# A minibinder at the surface of the Tdi1 C-terminal domain

The surface covered by the binder ran from an exposed strand near the target's C-terminus, across an adjacent helix, to a stretch of loops rich in charged residues. The target was a bacterial T6SS immunity protein Tdi1 C-terminal domain-containing protein, possibly just one domain of it. The 64-residue binder met it with two strands, two helices and connecting loops. All structures and binding effects were computed, and experiments might show otherwise.

Target sequence: MPLTWNDLTVSFTHIDRNKLVEDWKWLVGQSLPILVTSIGDAFLQNESGEIYWLIAGSAEFEKVAESYEEFKIKLQDNELLNEWFLVPLVLQLKEQGSVLERGKLYGFKRLPVLGGKYEPENFELTDIEIHFALSGQMNFLIKDLPDGTQVNFRVSE

Starting binder: MLTLRSKNAKQRQKKLAELQAAGMPNATDSDLPEEEEKYTDIEVDIELSPELYAIFMEHAKKAQ

Folding the sequences together gives this model.
């Protein structure tokens, strides 16, 4: 079953760009999203026009292009496409019957920073705003804790 | 109780894609070699807002 661009990306035209990534501002600063992948990552552009890849599962934010023009050229590179969009994983999810709905993406059941694995069983259709809010807030709360730390989550009141 | 495992998610993501392209199209993260994990005596409690806690618990139930 071939994948299309609609399988690999999520439209967010109905959402203010600042609001979409507001829970990630501690990492991404003033950069604004220009593309959201179906596995919950994003590409953001800063005021200088540079493109950064936000990896929501691990809270990584790395420059991948100096400009939107360069970014478009790199999107034609099949190796980068597979890496950035996790094309084989998306194909597995689609073949197992998990079909994207409007405003949804393949979100983690358990975040990778909490031990979740990149496998179809750890993904579910998730509201795009909930995904970025959850991943951003959780990653922020643990960002200064060393790997191997055992964490318990409790509700505040 | 969960153990933080943040460091290698990007590398595992890339490795998975390479494994699938190399002839294992049904490979998953579980087919990758287990990375050595260090466990510490450090244990912390993290308070979540009621809204975030509800979302977190809902997703945690589905992960079982």
């Amino acid at each position: 079953m071939p994948l299309t661009w609609n399988d690999l990306t999520v439209s967010f035209t109905h959402i203010d760009r600042n609001k979409l990534v507001e829970d990630w501002k501690w990492l991404v600063g003033q950069s604004l999203p220009i593309l959201v992948t179906s596995i919950g990552d994003a590409f953001l552009q800063n005021e200088s026009g540079e493109i950064y890849w936000l990896i929501a599962g691990s809270a990584e934010f790395e420059k991948v292009a100096e400009s939107y023009e360069e970014f478009k050229i790199k999107l034609q590179d099949n190796e980068l496409l597979n890496e950035w969009f996790l094309v084989p994983l998306v194909l597995q999810l689609k073949e197992q019957g998990s079909v994207l709905e409007r405003g949804k993406l393949y979100g983690f059941k358990r975040l990778p920073v909490l031990g979740g694995k990149y496998e179809p069983e750890n993904f579910e259709l998730t509201d795009i705003e909930i995904h970025f809010a959850l991943s951003g807030q959780m990653n922020f709360l643990i960002k200064d804790l060393p790997d191997g730390t055992q964490v318990n989550f409790r509700v505040s009141e | 109780m969960l153990t933080l495992r943040s460091k290698n998610a990007k590398q595992r993501q890339k490795k998975l894609a390479e494994l699938q392209a190399a002839g294992m199209p049904n490979a998953t993260d579980s087919d990758l070699p287990e990375e050595e994990e260090k466990y510490t005596d450090i244990e912390v409690d993290i308070e979540l807002s009621p809204e975030l806690y509800a979302i977190f618990m809902e997703h945690a139930k589905k992960a079982q």

Each variant was built on, and compared with, the current lead, which was initially the starting design.

## The second strand and nearby positions

In K38E+L48F, binder K38 had grazed target D147 and G148, while L48 had packed against target M138 and F153 and paired with the target's strand. The variant was predicted to be less able to bind and was dropped. No reliable pose emerged. Phenylalanine may have crowded the site, or glutamate may have been repelled by D147.

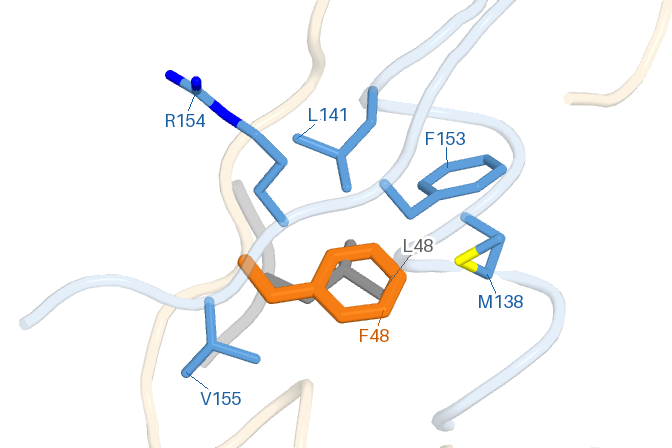
Binder edit L48F near M138, F153 and R154, with the old side chain gray, the new one orange and target residues blue. Only one of the repeated predictions is pictured each time, with dashes for its possible hydrogen bonds; the discussion ignores those that don't recur across predictions.

S6L+S49Q+Y53F replaced a serine that hydrogen-bonded to target D147 and touched V113, a serine at the fringe of V155 and S156, and a tyrosine lying on R154 and V155. Our model suggested enhanced recognition, and this became the current lead. Binder L6 gave up the side-chain hydrogen bond but reached target I142, F53 added target F153, and Q49 remained peripheral. Extra nonpolar packing plausibly helped, although no edit was isolated.

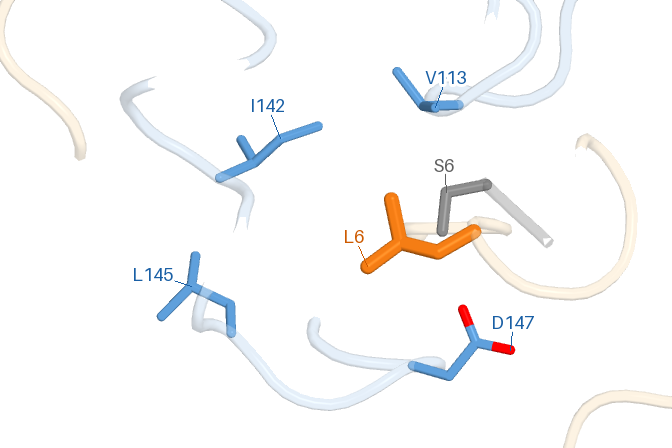
Binder edit S6L beside target V113, I142, L145 and D147.

I46V shortened a strand residue that rested on target L141, V151 and F153. The variant was predicted to perform on par with the current lead and was not retained. Valine kept the same partners and backbone hydrogen bonds, suggesting that either branched side chain suited this position.

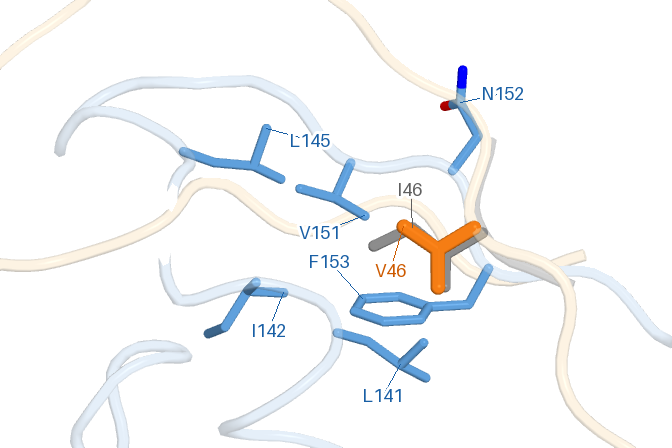
Binder edit I46V beside target L141, V151 and F153.

## The first strand and the helices

In K10R+L16Q, binder K10 had rested on target E60, and L16 had only brushed target Y118. The variant was expected to be far less able to bind and was discarded. The model could not place it with confidence, and those modest original contacts did not explain so large a loss.

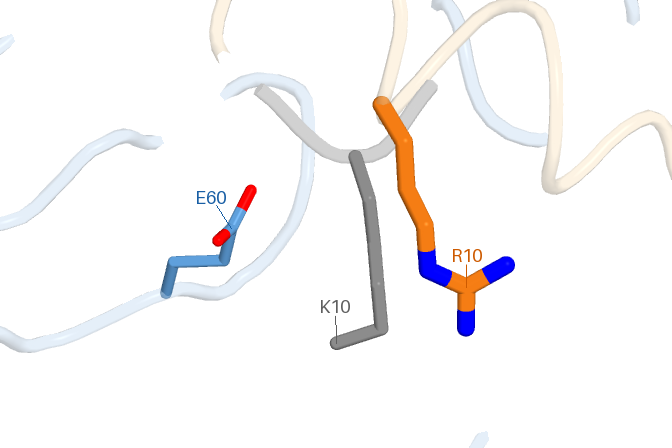
Binder edit K10R beside target E60.

L4K+I55V altered binder L4, which sat among target I142, L145, T149 and V151, and binder I55, which touched target L134. Our model suggested severely hindered recognition, so the current lead stood. No dependable pose was found. Placing a charge in a largely hydrophobic pocket was the likelier cause, though the smaller valine may have contributed.

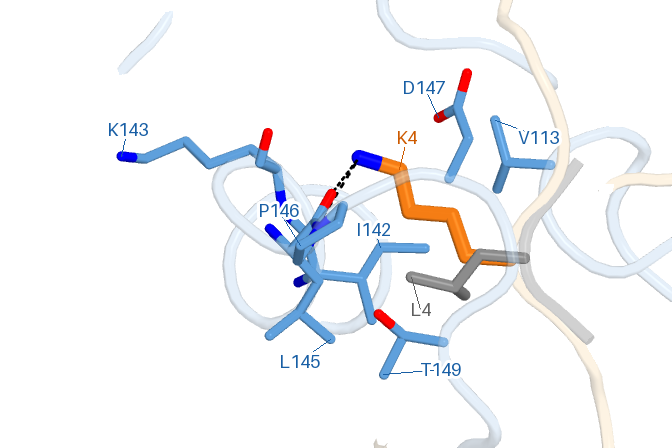
Binder edit L4K near target I142, L145 and T149.

H59K replaced a second-helix histidine that, in the current lead, packed only on target L134. The variant was predicted to perform far better and became the current lead. Lysine kept that contact, packed on target K109, formed a salt bridge with E124, and hydrogen-bonded to T126 and the backbone of F108. Its flexible chain apparently delivered a positive charge into a well-matched cluster of acceptors.

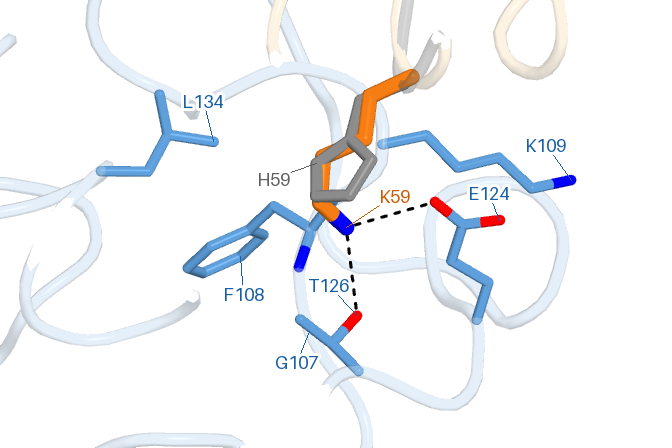
Binder edit H59K among target F108, K109, E124, T126 and L134.

## Polar edges and the first helix

In S30N+E34N+E43D, binder S30 had hydrogen-bonded to target E119, E34 had skimmed K117, and E43 had packed on and hydrogen-bonded to Q150 and N152. The variant was predicted to be about as able to bind and was set aside. Binder N30 added a hydrogen bond to target K117, N34 made no lasting contact, and D43 kept its hydrogen bonds but lost the packing. These small changes may have offset one another.

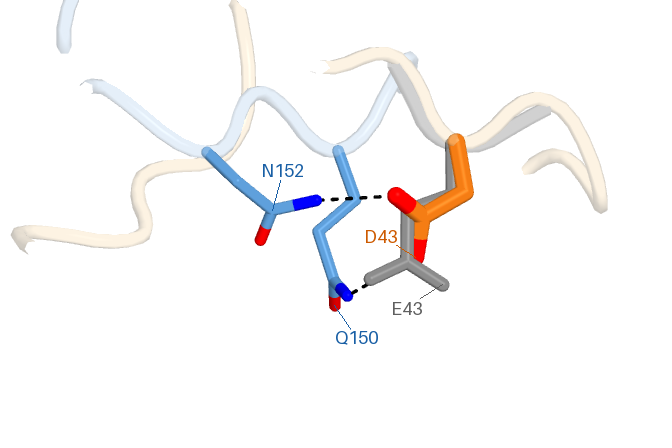
Binder edit E43D beside target Q150 and N152.

Q20W+D45T replaced a glutamine touching target P88 and an aspartate that formed a salt bridge with target R154 and a hydrogen bond with N152. Our model suggested improved recognition, and both edits entered the current lead. Binder W20 spread across target N82, L86 and P88. T45 only packed on R154, whose salt bridge passed to binder E47. The broad indole ring may have supplied the gain, but the edits were not tested separately.

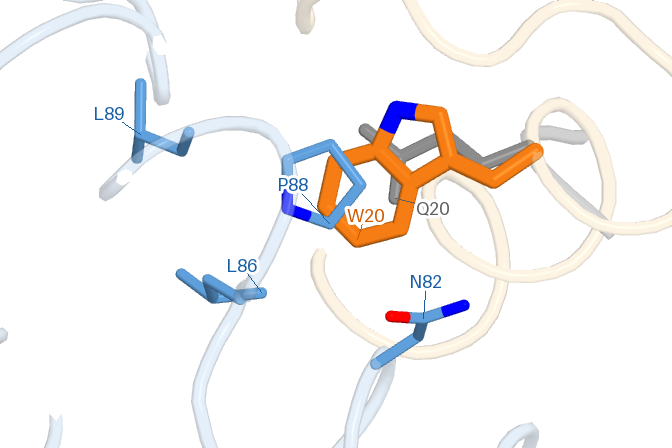
Binder edit Q20W beside target N82, L86 and P88.

## The hydrophobic pocket, second helix and loops

By this stage the binder's first strand had slid by two residues in the model, placing L6 in the pocket formerly held by L4. L2V+L6F+L52Q altered that leucine, along with L2, backbone-paired to target F153, and L52, which lay on target L134 and Q137. The variant was predicted to perform far worse and was dropped. V2 kept its pairing, F6 lost target V151 while reaching V113, P146 and D147, and Q52 exchanged L134 packing for a hydrogen bond to Q137. A ring too bulky for the pocket, or lost hydrophobic cover on L134, could have been responsible.

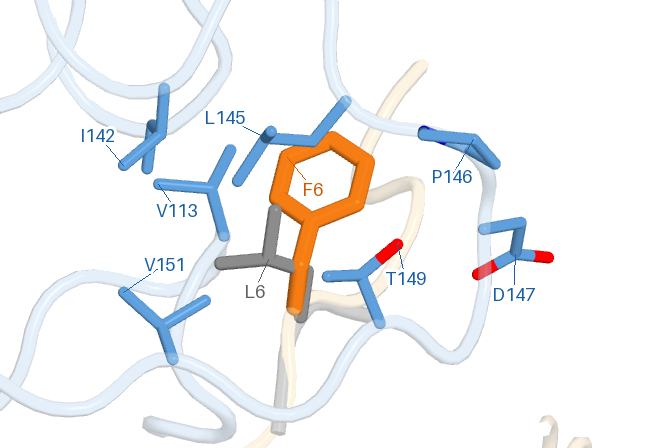
Binder edit L6F among target V113, I142, L145, T149 and V151.

K59L replaced the lysine that engaged target E124, T126 and the F108 backbone. The variant was expected to be less able to bind, and lysine stayed. Leucine packed on target K109 and E124 but lost L134, the salt bridge and the hydrogen bonds, implying that packing alone could not substitute for the amine.

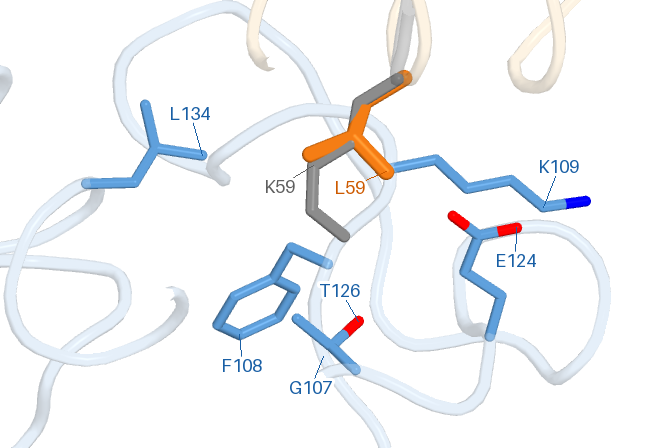
Binder edit K59L near target K109, E124 and T126.

In Q13L+D29E+E47Q, binder Q13 had hydrogen-bonded to target D41, Y118 and the E83 backbone, D29 had lain against K117 and bonded to the Y118 backbone, and E47 had formed a salt bridge with R154. Our model suggested essentially unchanged recognition, and the edits were not kept. Binder L13 packed on target W53, I55, L86 and Y118, E29 preserved its contacts, and Q47 merely packed on R154 and S156. Hydrophobic contact may have compensated for the lost polar bonds.

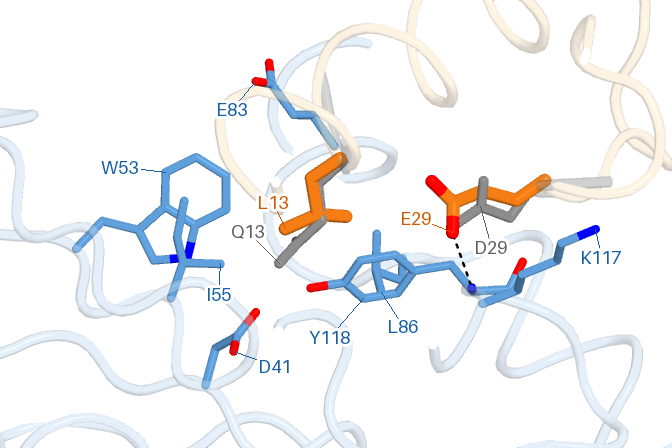
Binder edits Q13L and D29E near target W53, L86, K117 and Y118.

D29L+K59Q changed both the aspartate on the target's K117–Y118 loop and the lysine paired with target E124. The variant was predicted to perform far worse than the current lead and was discarded. Binder L29 only packed on Y118, neighboring T28 and S30 lost target E119, and Q59 scarcely reached the lysine's partners. Loosening two separate polar sites probably accounted for the size of the drop.

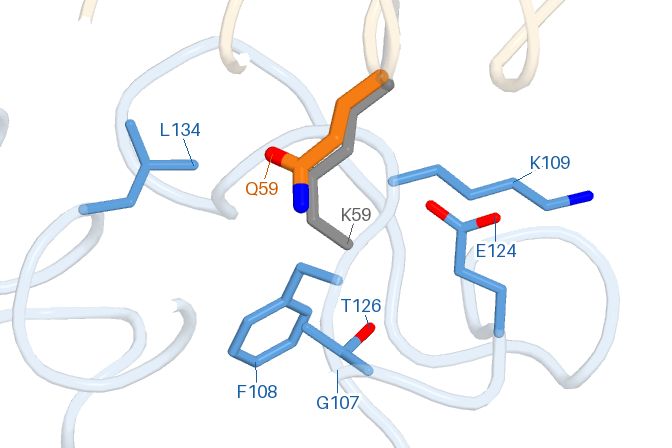
Binder edit K59Q near target F108, E124 and T126.

In K7F+A9M, binder K7 had paired with the backbone of target V113 and touched G115, while A9 had nestled against target S58, P112 and V113. The variant was predicted to be less able to bind and was not retained. F7 instead made a backbone hydrogen bond to target D147, M9 kept only P112, and the binder's first strand slipped toward its earlier alignment. The bulkier pair may not have fitted this turn.

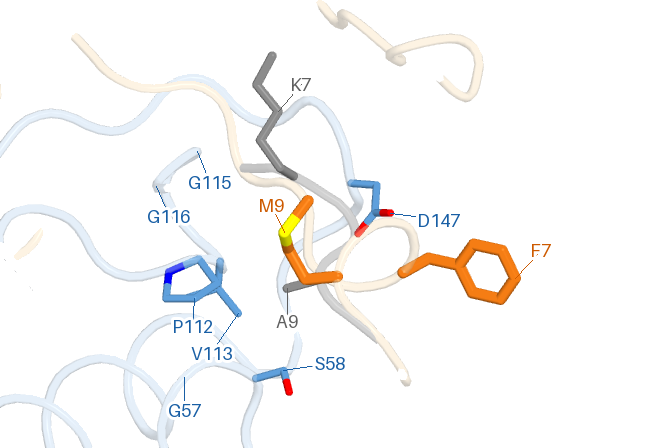
Binder edits K7F and A9M near target S58, P112, V113 and D147.

D29E alone lengthened the acidic residue that lay against target K117 and bonded to the Y118 backbone. Our model suggested no appreciable effect on recognition, and aspartate stayed. Glutamate reproduced these contacts, so the site appeared to accept either length.

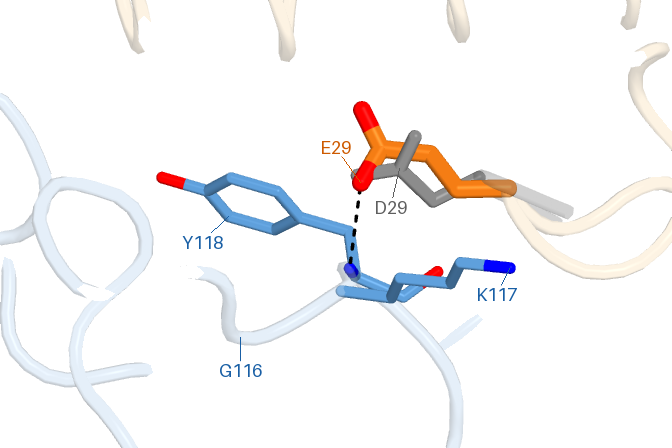
Binder edit D29E beside target G116, K117 and Y118.

A21R+K59R replaced an alanine just within reach of target E79 and the lysine at target E124. The variant was predicted to perform worse and was dropped. Binder R21 gained a salt bridge with E79, and R59 kept the lysine's polar bonds but lost target L134. The contacts did not readily explain the decline, though the larger guanidinium group may have fitted less well.

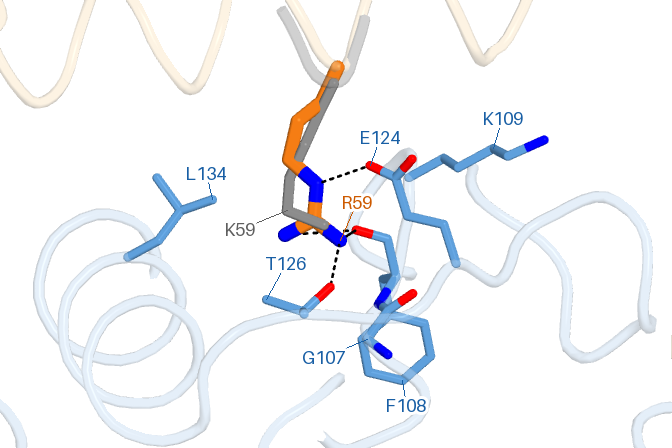
Binder edit K59R near target F108, E124, T126 and L134.

L52I changed the branching of a leucine lying on target L134 and Q137. The variant was expected to be about as able to bind, and the current lead was kept. Isoleucine touched only Q137, suggesting that this position's contact with L134 was not essential.

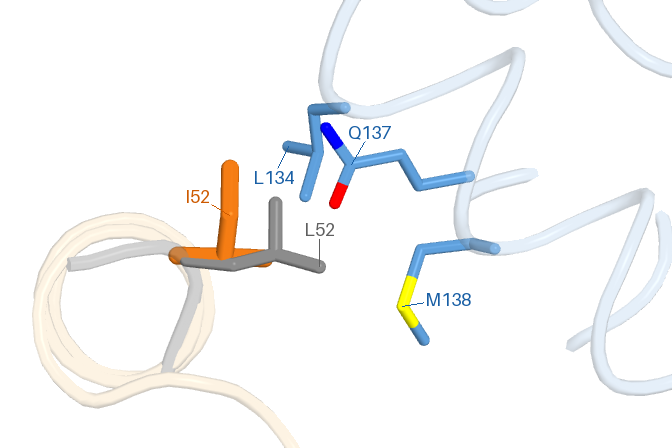
Binder edit L52I beside target L134, Q137 and M138.

## Preferences of the target surface

The best design overall carried S6L+Q20W+D45T+S49Q+Y53F+H59K. It had a confidently modelled interface and was predicted to bind far better than the starting design.

Final binder: MLTLRLKNAKQRQKKLAELWAAGMPNATDSDLPEEEEKYTDIEVTIELQPELFAIFMEKAKKAQ

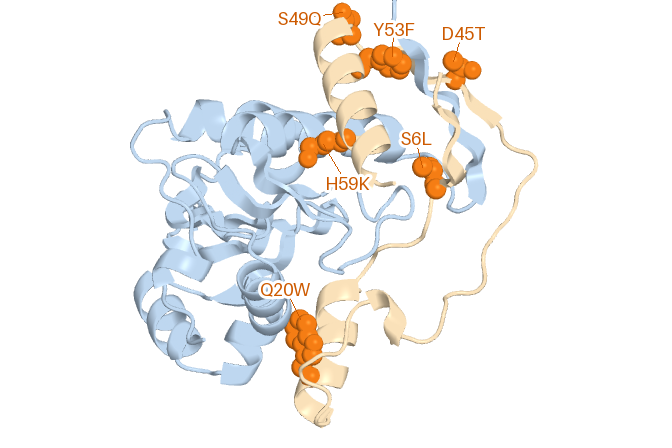
The final complex, with the target pale blue, the binder pale orange and side chains that differ from the start as orange spheres.

The predictions favored binder strands paired with the target's G148–S156 segment and supported by hydrophobic side chains. These included leucine in the pocket of target I142, L145, T149 and V151, isoleucine or valine at binder position 46, and L48 and F56 against target M138 and F153. The clearest single preference was lysine at binder position 59, facing target E124, T126 and the F108 backbone. Tryptophan at binder position 20, over target L86 and P88, and phenylalanine at 53 were favored as parts of combined edits. Either acidic residue served at position 29, beside target K117.

The predictions argued against histidine or leucine at binder position 59. With less certainty, because other edits accompanied them, they also disfavored glutamine or arginine there, a charged or aromatic residue in the leucine pocket, phenylalanine at 48, leucine at 29, and bulky residues at 7 and 9.